# Side-chain swaps in a minibinder against a Prauserella DUF3558 protein

The binder covered a surface of β-strands, their flanking loops and a short helix on a DUF3558 domain-containing protein from Prauserella. All structures and outcomes here were computed, and none was tested by experiment.

Target, possibly one domain of the protein: MRTHLVKSSVTSTCAAALMLLVAGCGASEGGAETASTSKRLPNGDACSLLPKKEANRILETNNTETTPADYQCDFSSQTGFDSFNVIRGQDMSKMETGESVNISGVEGGRLEATDSGCGVSVKLDSDDPKQQFAVVSIVNPGGDLQKDACAVADEAAKSIINNLPE

Starting 87-residue binder: NDDDIDQLLKMFEDLFKMFFKDNEKEFEHFIKELKEAIKNGASLEEIKKIIEEFQEKLADQGNFDPPLLKLFMNILYKKLKKVLKKQ

Modelled complex:
């Protein structure tokens, strides 16, 4: 970044005129294509989407236990009642509120929320129903966890995205 | 103990209402039945049977995703088993 945050724009700039060029190169204006994530869910069960070390960090514990079940994985703290479920390849639209949330640069959807639970859905490819996942958290609102249910769900979703191969 | 069980069951009642809104009354009754059975000293086997019978009853109604219901019921049983084994 030689131009401060804006050079890109930058180059743009001066470009004031010329930078339209690319819709391209770095350019970038080829844009729409560069806005999409290239990440995809690998084959495998939902437990493989998130390392236990990351689940421990998210649930603020050192003893998270995982339980696979079909297209889902339960990640549960053994110290309390806090947990989250990773759900892959399922249509969660009945639970979507219509609100968007940013998950590591990918648009996620807010699922219904209560004091004890929250969810987020992420679609990696709008044309492939297998290329989506959701996280649903279950959190004791009176417990010692230093984050709420939506933070748990969103952090897990971010960790999943960050761990996906390109 | 009773406080942990009450808390767990309240958390699951809220979760069920979030995901299965059309069956709110059935879940309220189920949670009450489960709480009474536990208070009366039901074994883990009896508790599992109560959960499985309710799961089958709702699955036959066909108004939601049976695998999702099955998952939440399995999680509930696992957490109840953990709490009850502490005592």
């Amino acid at each position: 970044m030689r131009t401060h945050l804006v050079k890109s724009s930058v180059t743009s700039t001066c470009a004031a005129a010329l930078m339209l060029l690319v819709a391209g190169c770095g350019a970038s204006e080829g844009g729409a294509e560069t806005a999409s994530t290239s990440k995809r869910l690998p084959n495998g069960d939902a437990c493989s989407l998130l390392p236990k070390k990351e689940a421990n960090r998210i649930l603020e514990t050192n003893n998270t236990e995982t339980t696979p079940a079909d297209y889902q994985c339960d990640f549960s703290s053994q110290t309390g009642f806090d947990s989250f479920n990773v759900i892959r390849g399922q249509d969660m639209s009945k639970m979507e509120t219509g609100e968007s949330v940013n998950i590591s640069g990918v648009e996620g959807g807010r699922l219904e929320a209560t004091d004890s639970g929250c969810g987020v859905s992420v679609k990696l490819d709008s044309d492939d129903p297998k290329q989506q996942f959701a996280v649903v958290s279950i959190v004791n609102p009176g417990g010692d966890l230093q984050k709420d249910a939506c933070a748990v769900a969103d952090e897990a979703a971010k960790s999943i995205i960050n761990n996906l191969p390109e | 103990n009773d406080d942990d069980i009450d808390q767990l069951l309240k958390m699951f009642e809220d979760l069920f209402k979030m995901f299965f809104k059309d069956n709110e009354k059935e879940f309220e009754h189920f949670i009450k039945e489960l709480k009474e059975a536990i208070k009366n000293g039901a074994s883990l086997e009896e508790i599992k049977k109560i959960i499985e019978e309710f799961q089958e009853k709702l699955a036959d109604q066909g108004n939601f995703d049976p695998p999702l219901l099955k998952l939440f019921m399995n999680i509930l049983y696992k957490k109840l088993k953990k709490v009850l084994k502490k005592q």

The binder faced this surface mainly with helices 1 and 4. Each mutant was built on, and compared with, the best design so far, called the template. Swaps always refer to binder residues.

## Helix 1, helix 4 and the preceding loop

The first mutant combined F19->H and D65->A. F19, in helix 1, had packed against target M95 and V136, while D65, in the loop before helix 4, had grazed target Y71 and Q90. The pair made for a worse predicted binder. No reliable bound arrangement emerged, and neither swap could be singled out.

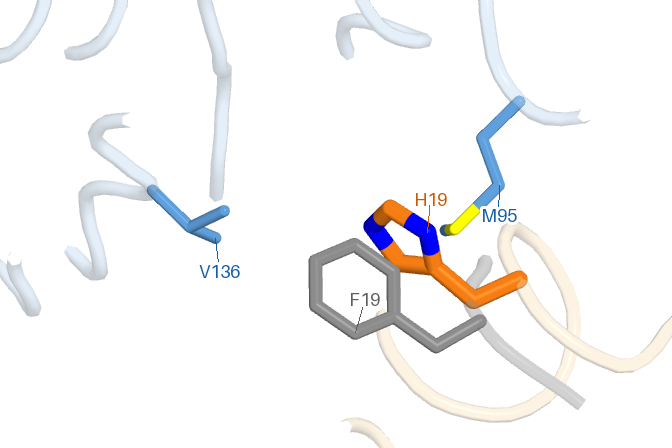
F19->H near target M95 and V136, with the old side chain gray, the new one orange and target residues blue. Dashes in these pictures mark polar contacts in a single prediction; the discussion ignores those that don't recur across predictions.

F12->P came with L68->M. F12 had lightly touched target I138, and the backbone of L68 had hydrogen-bonded to target Y71. These swaps pushed predicted binding downward. The binder again could not be placed with confidence, perhaps because proline disrupts helices.

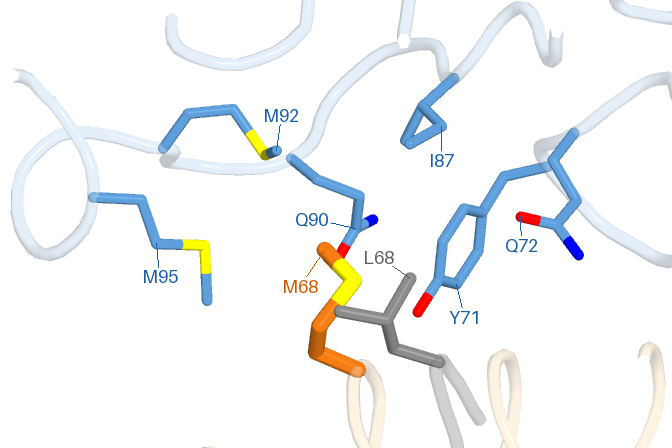
L68->M among target Y71, I87, M92 and M95.

L71->A shortened a helix 4 side chain resting on target Q72. It was likely beneficial for binding and entered the template. Alanine kept that contact, while binder K79 gained a salt bridge to target D74 and binder D14 a hydrogen bond to target S116. The smaller residue may have let the binder settle more snugly.

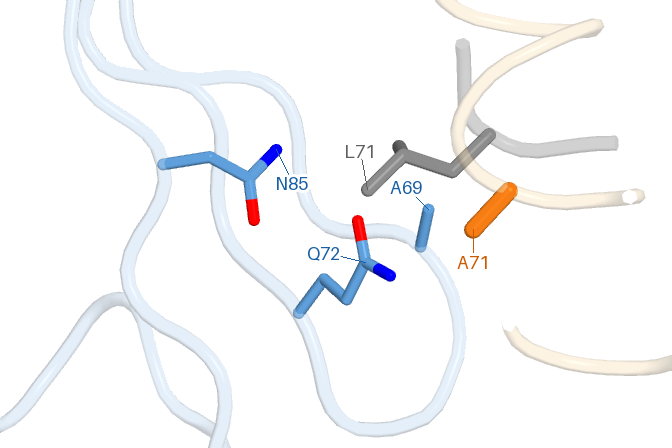
L71->A beside target A69, Q72 and N85.

F19->W and D65->Q were tried together. F19 had lain against target M92, M95 and V136, and D65 had hydrogen-bonded to target Y71. The result was a worse binder in the model. Tryptophan and glutamine hydrogen-bonded to the backbones of target E112 and D91, respectively, but the binder shifted, and its D4 and Q7 left target F81. Gains at one end of helix 1 apparently came at the other's expense.

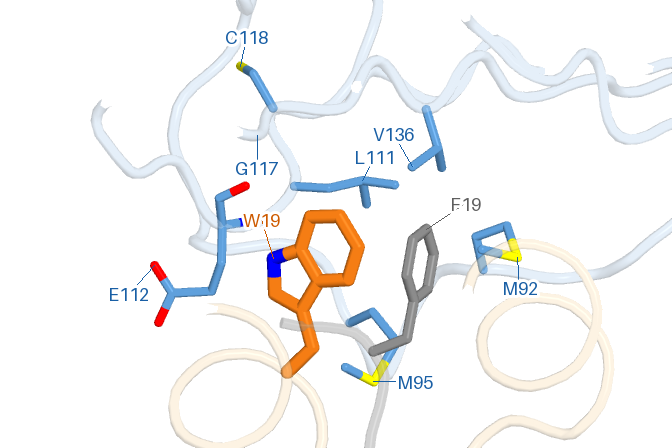
F19->W amid target M95, E112, G117 and V136.

The next mutant carried D4->E, L8->V and I75->S. D4 had packed on target F81, L8 had brushed it, and I75 had leaned on target D74. Predicted binding rose sharply, and all three were kept. The binder repositioned, with E4 and V8 on target F81, F19 reaching target E112 and G117, and S75 just touching target D74, S83, N85 and I138. Serine plausibly suited that largely polar patch, although no swap was tested alone.

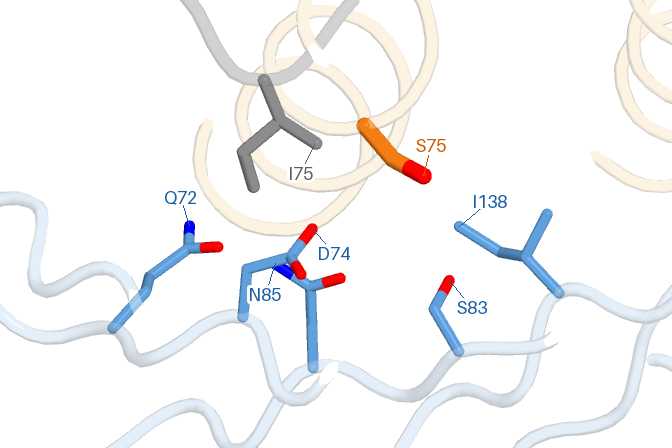
I75->S near target D74, S83, N85 and I138.

## The middle of helix 4

K70->D reversed the charge of a residue that had formed a salt bridge with target D70 and packed on target Q72. It was expected to benefit binding and was retained. The aspartate hydrogen-bonded to target Y71 and Q72, and binder D65 gained hydrogen bonds to the backbone of target K94 and M95. Together these seemed to outweigh the lost salt bridge.

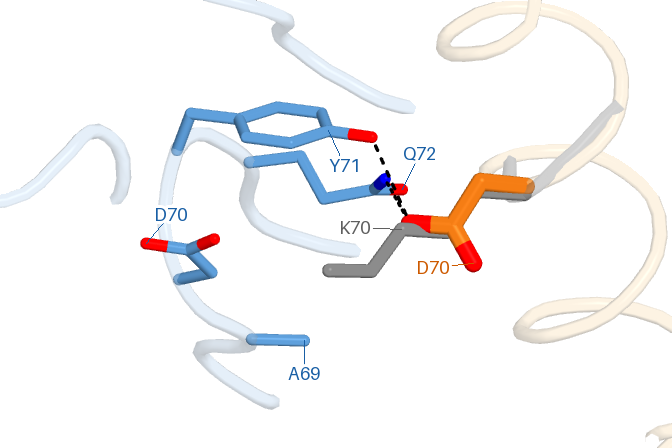
K70->D beside target D70, Y71 and Q72.

N74->D replaced an amide hydrogen-bonded to target Q72. It made for a far worse predicted binder. The aspartate only skimmed target A69, and binder D65 lost its hold on target K94 and M95. Aspartate cannot donate a side-chain hydrogen bond as asparagine can, and its charge may have been unwelcome near the target's acidic residues.

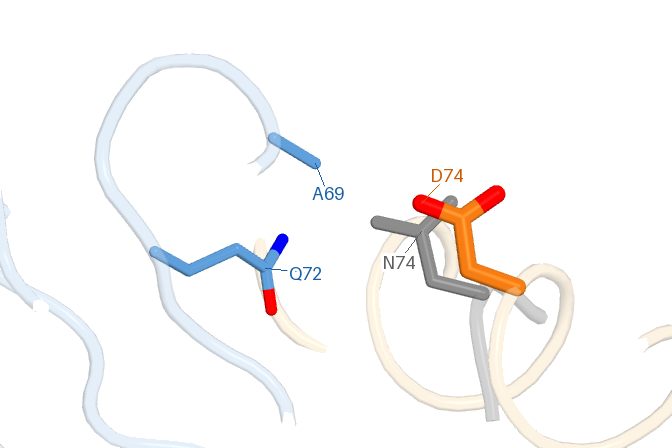
N74->D near target A69 and Q72.

Y77->F removed a hydroxyl from a residue with no persistent target contact. Predicted binding barely moved, and the template stood. Phenylalanine also stayed clear of the target, suggesting that the hydroxyl mattered little.

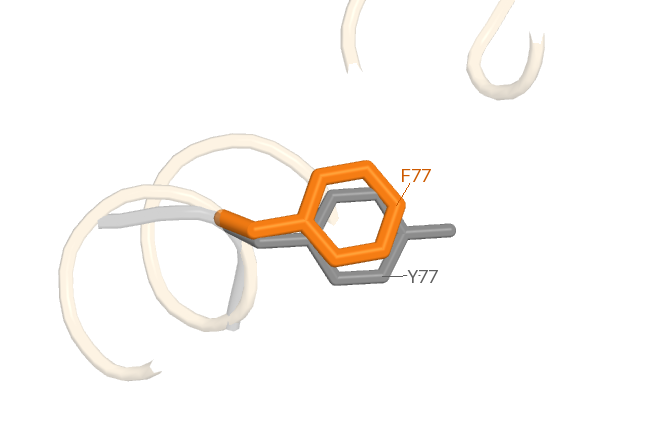
Y77->F, with no target residue close enough to draw.

## The face of helix 1

F12->I replaced a ring packed against target I138. It was likely detrimental to binding. Isoleucine made no lasting contact, and binder F19 slipped off target E112 and G117. The shorter side chain probably lacked the necessary reach.

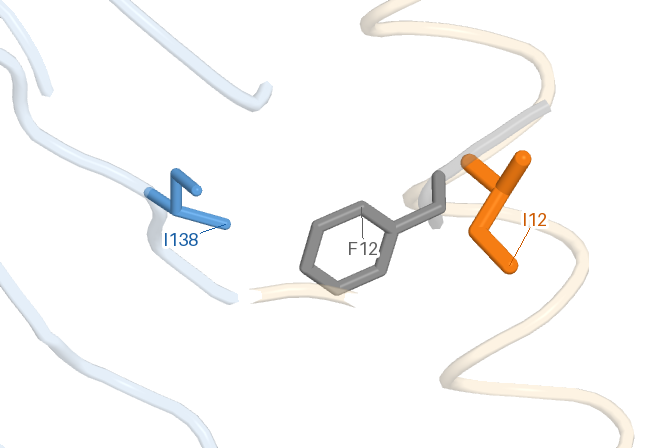
F12->I opposite target I138.

L15->Q altered a leucine lying on target S116 and I138. The modelled binder was much worse. Glutamine packed on target G117 instead, and binder F19 lost that contact. A polar amide was presumably a poor cover for the nonpolar I138.

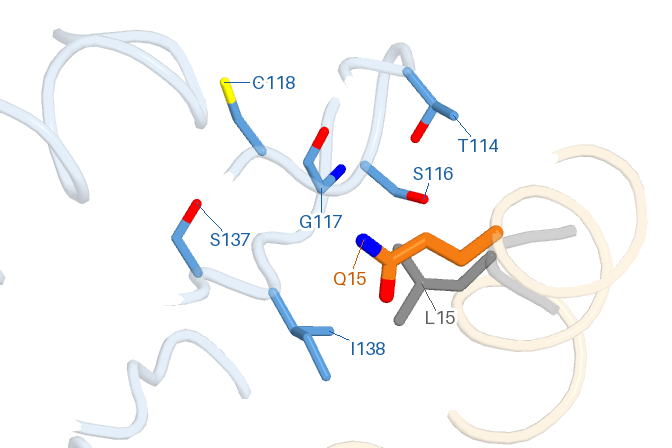
L15->Q near target S116, G117 and I138.

## The loop and the strand-facing side of helix 4

D65->R accompanied K79->M. D65 had packed on target M92, K94 and M95 and hydrogen-bonded to the backbone of the latter two, despite the like charge of nearby target D91. K79 had touched target F81 and hydrogen-bonded to target S83. The pair drove predicted binding steeply downward. Arginine found no stable partner, and methionine packed on target F81 and I138 without the hydrogen bond. Either lost polar anchor could have been responsible.

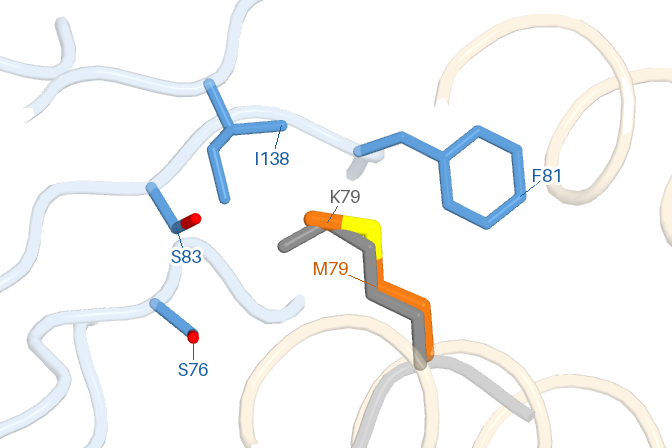
K79->M near target F81, S83 and I138.

A71->G removed a methyl group now seated on target N85 and I87. It was likely very harmful to binding. Glycine scarcely met the target, the binder shifted, and its L15 and F19 lost contacts. Alanine seemed to offer the best fit, smaller than leucine yet providing the packing and helix stability that glycine lacks.

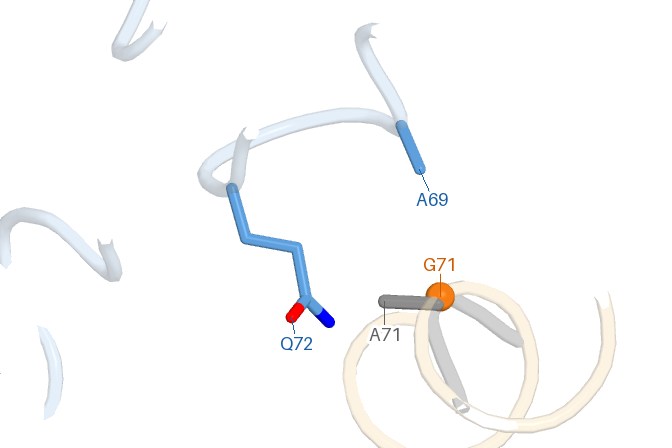
A71->G near target A69 and Q72, with the old binder laid onto the new pose.

M11->I was paired with K78->L. M11 had packed on target F81 and N140. K78 had formed a salt bridge with target D74 and hydrogen bonds to target T67 and the backbone of target E65. The pair made for a better predicted binder and was carried forward. I11 kept methionine's partners, L78 packed on target T67 and D74, and binder K79 and K82 gained hydrogen bonds to the target backbone. Nonpolar packing apparently sufficed at position 78, though credit could not be divided.

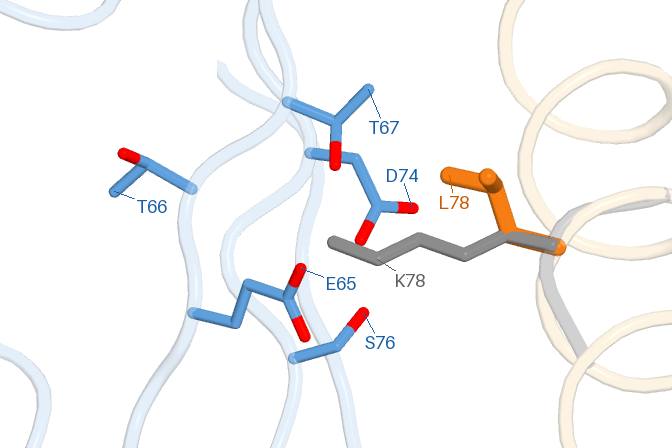
K78->L beside target E65, T67 and D74.

## The periphery and both helices

D2->K, D22->G and K86->R changed residues that had no consistent target contact. They left predicted binding about level and were not adopted. Only R86 reached the target, grazing its Q78 and T79, so these positions probably contributed little.

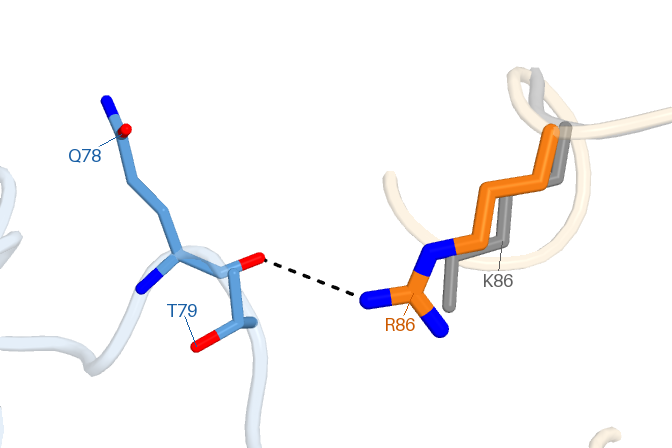
K86->R near target Q78 and T79.

Another mutant joined F12->L, D70->M and S75->T. F12 had packed on target F81 and I138, while D70 had hydrogen-bonded to target Y71 and Q72, and S75 to target S83. The set was predicted to be strongly detrimental. Leucine lost touch with the target, methionine packed without hydrogen bonds, and threonine bonded to target D74 and N85 instead. The lost packing at position 12 echoed F12->I, but any of the swaps could have contributed.

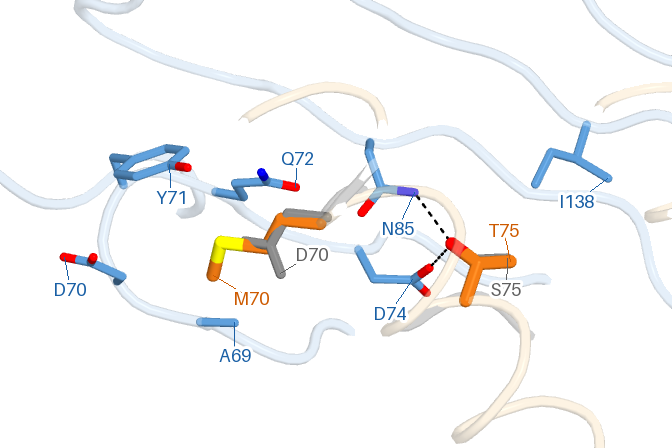
S75->T and D70->M near target Y71, Q72, D74, N85 and I138.

F20->S, D70->E and K79->R followed. F20 had brushed target M95, and D70 had bonded to target Y71 and Q72. K79 had packed on target F81 and I138 and hydrogen-bonded to target S83 and the F81 backbone. The modelled binder was far worse. Serine made no steady contact, glutamate held only target Y71, and arginine added a salt bridge to target D74 but left I138. The longer side chains may have fitted less well despite their conserved charges, although neither was tested alone.

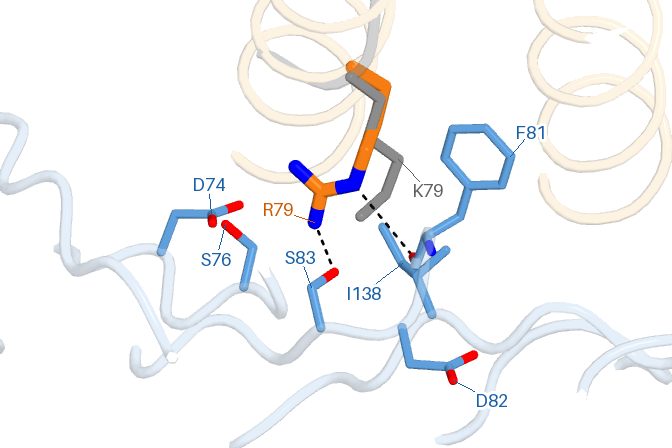
K79->R among target D74, F81, S83 and I138.

V8->K changed a valine resting on target F81. It lowered predicted binding, and the template was kept. Lysine still packed on that ring, and the contacts offered no clear explanation.

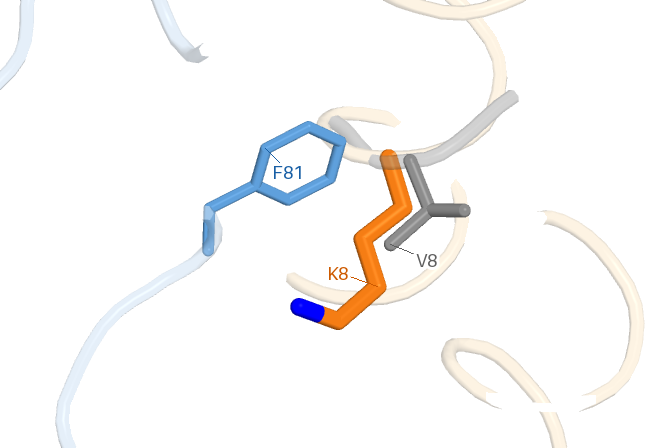
V8->K beside target F81.

## The whole interface

The best design carried D4->E, L8->V, M11->I, K70->D, L71->A, I75->S and K78->L. Its interface was confidently modelled, and it was predicted to bind far better than the start.

Final binder: NDDEIDQVLKIFEDLFKMFFKDNEKEFEHFIKELKEAIKNGASLEEIKKIIEEFQEKLADQGNFDPPLLDAFMNSLYLKLKKVLKKQ

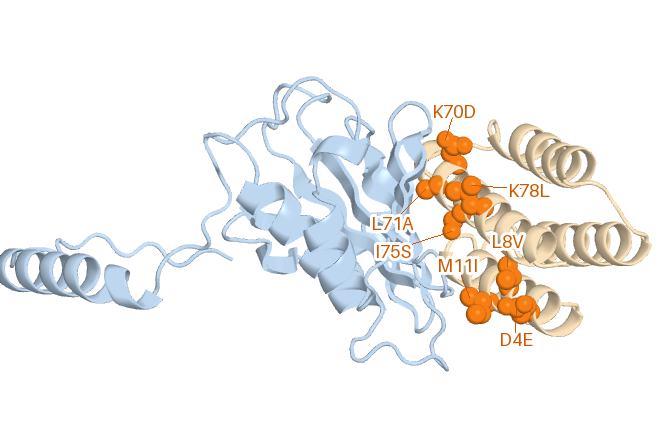
The final complex, with the target pale blue, the binder pale orange and side chains that differ from the start as orange spheres.

The predictions favored a nonpolar face on helix 1, with binder V8, I11, F12 and L15 covering target F81 and I138, and F19 lying against target E112 and G117. On helix 4 they favored alanine at 71 against target N85 and I87, aspartate at 70 bonded to target Y71 and Q72, and asparagine at 74. With less certainty, because they changed only in combinations, they supported binder S75 and K79 bonded to target S83, L78 on target T67, and D65 holding the backbone of target K94 and M95.

They disfavored lysine at binder position 8, replacement of the ring at 12, glutamine at 15, leucine or glycine at 71, and aspartate at 74. A salt bridge was not in itself a sign of better predicted binding, and close fit appeared to matter more.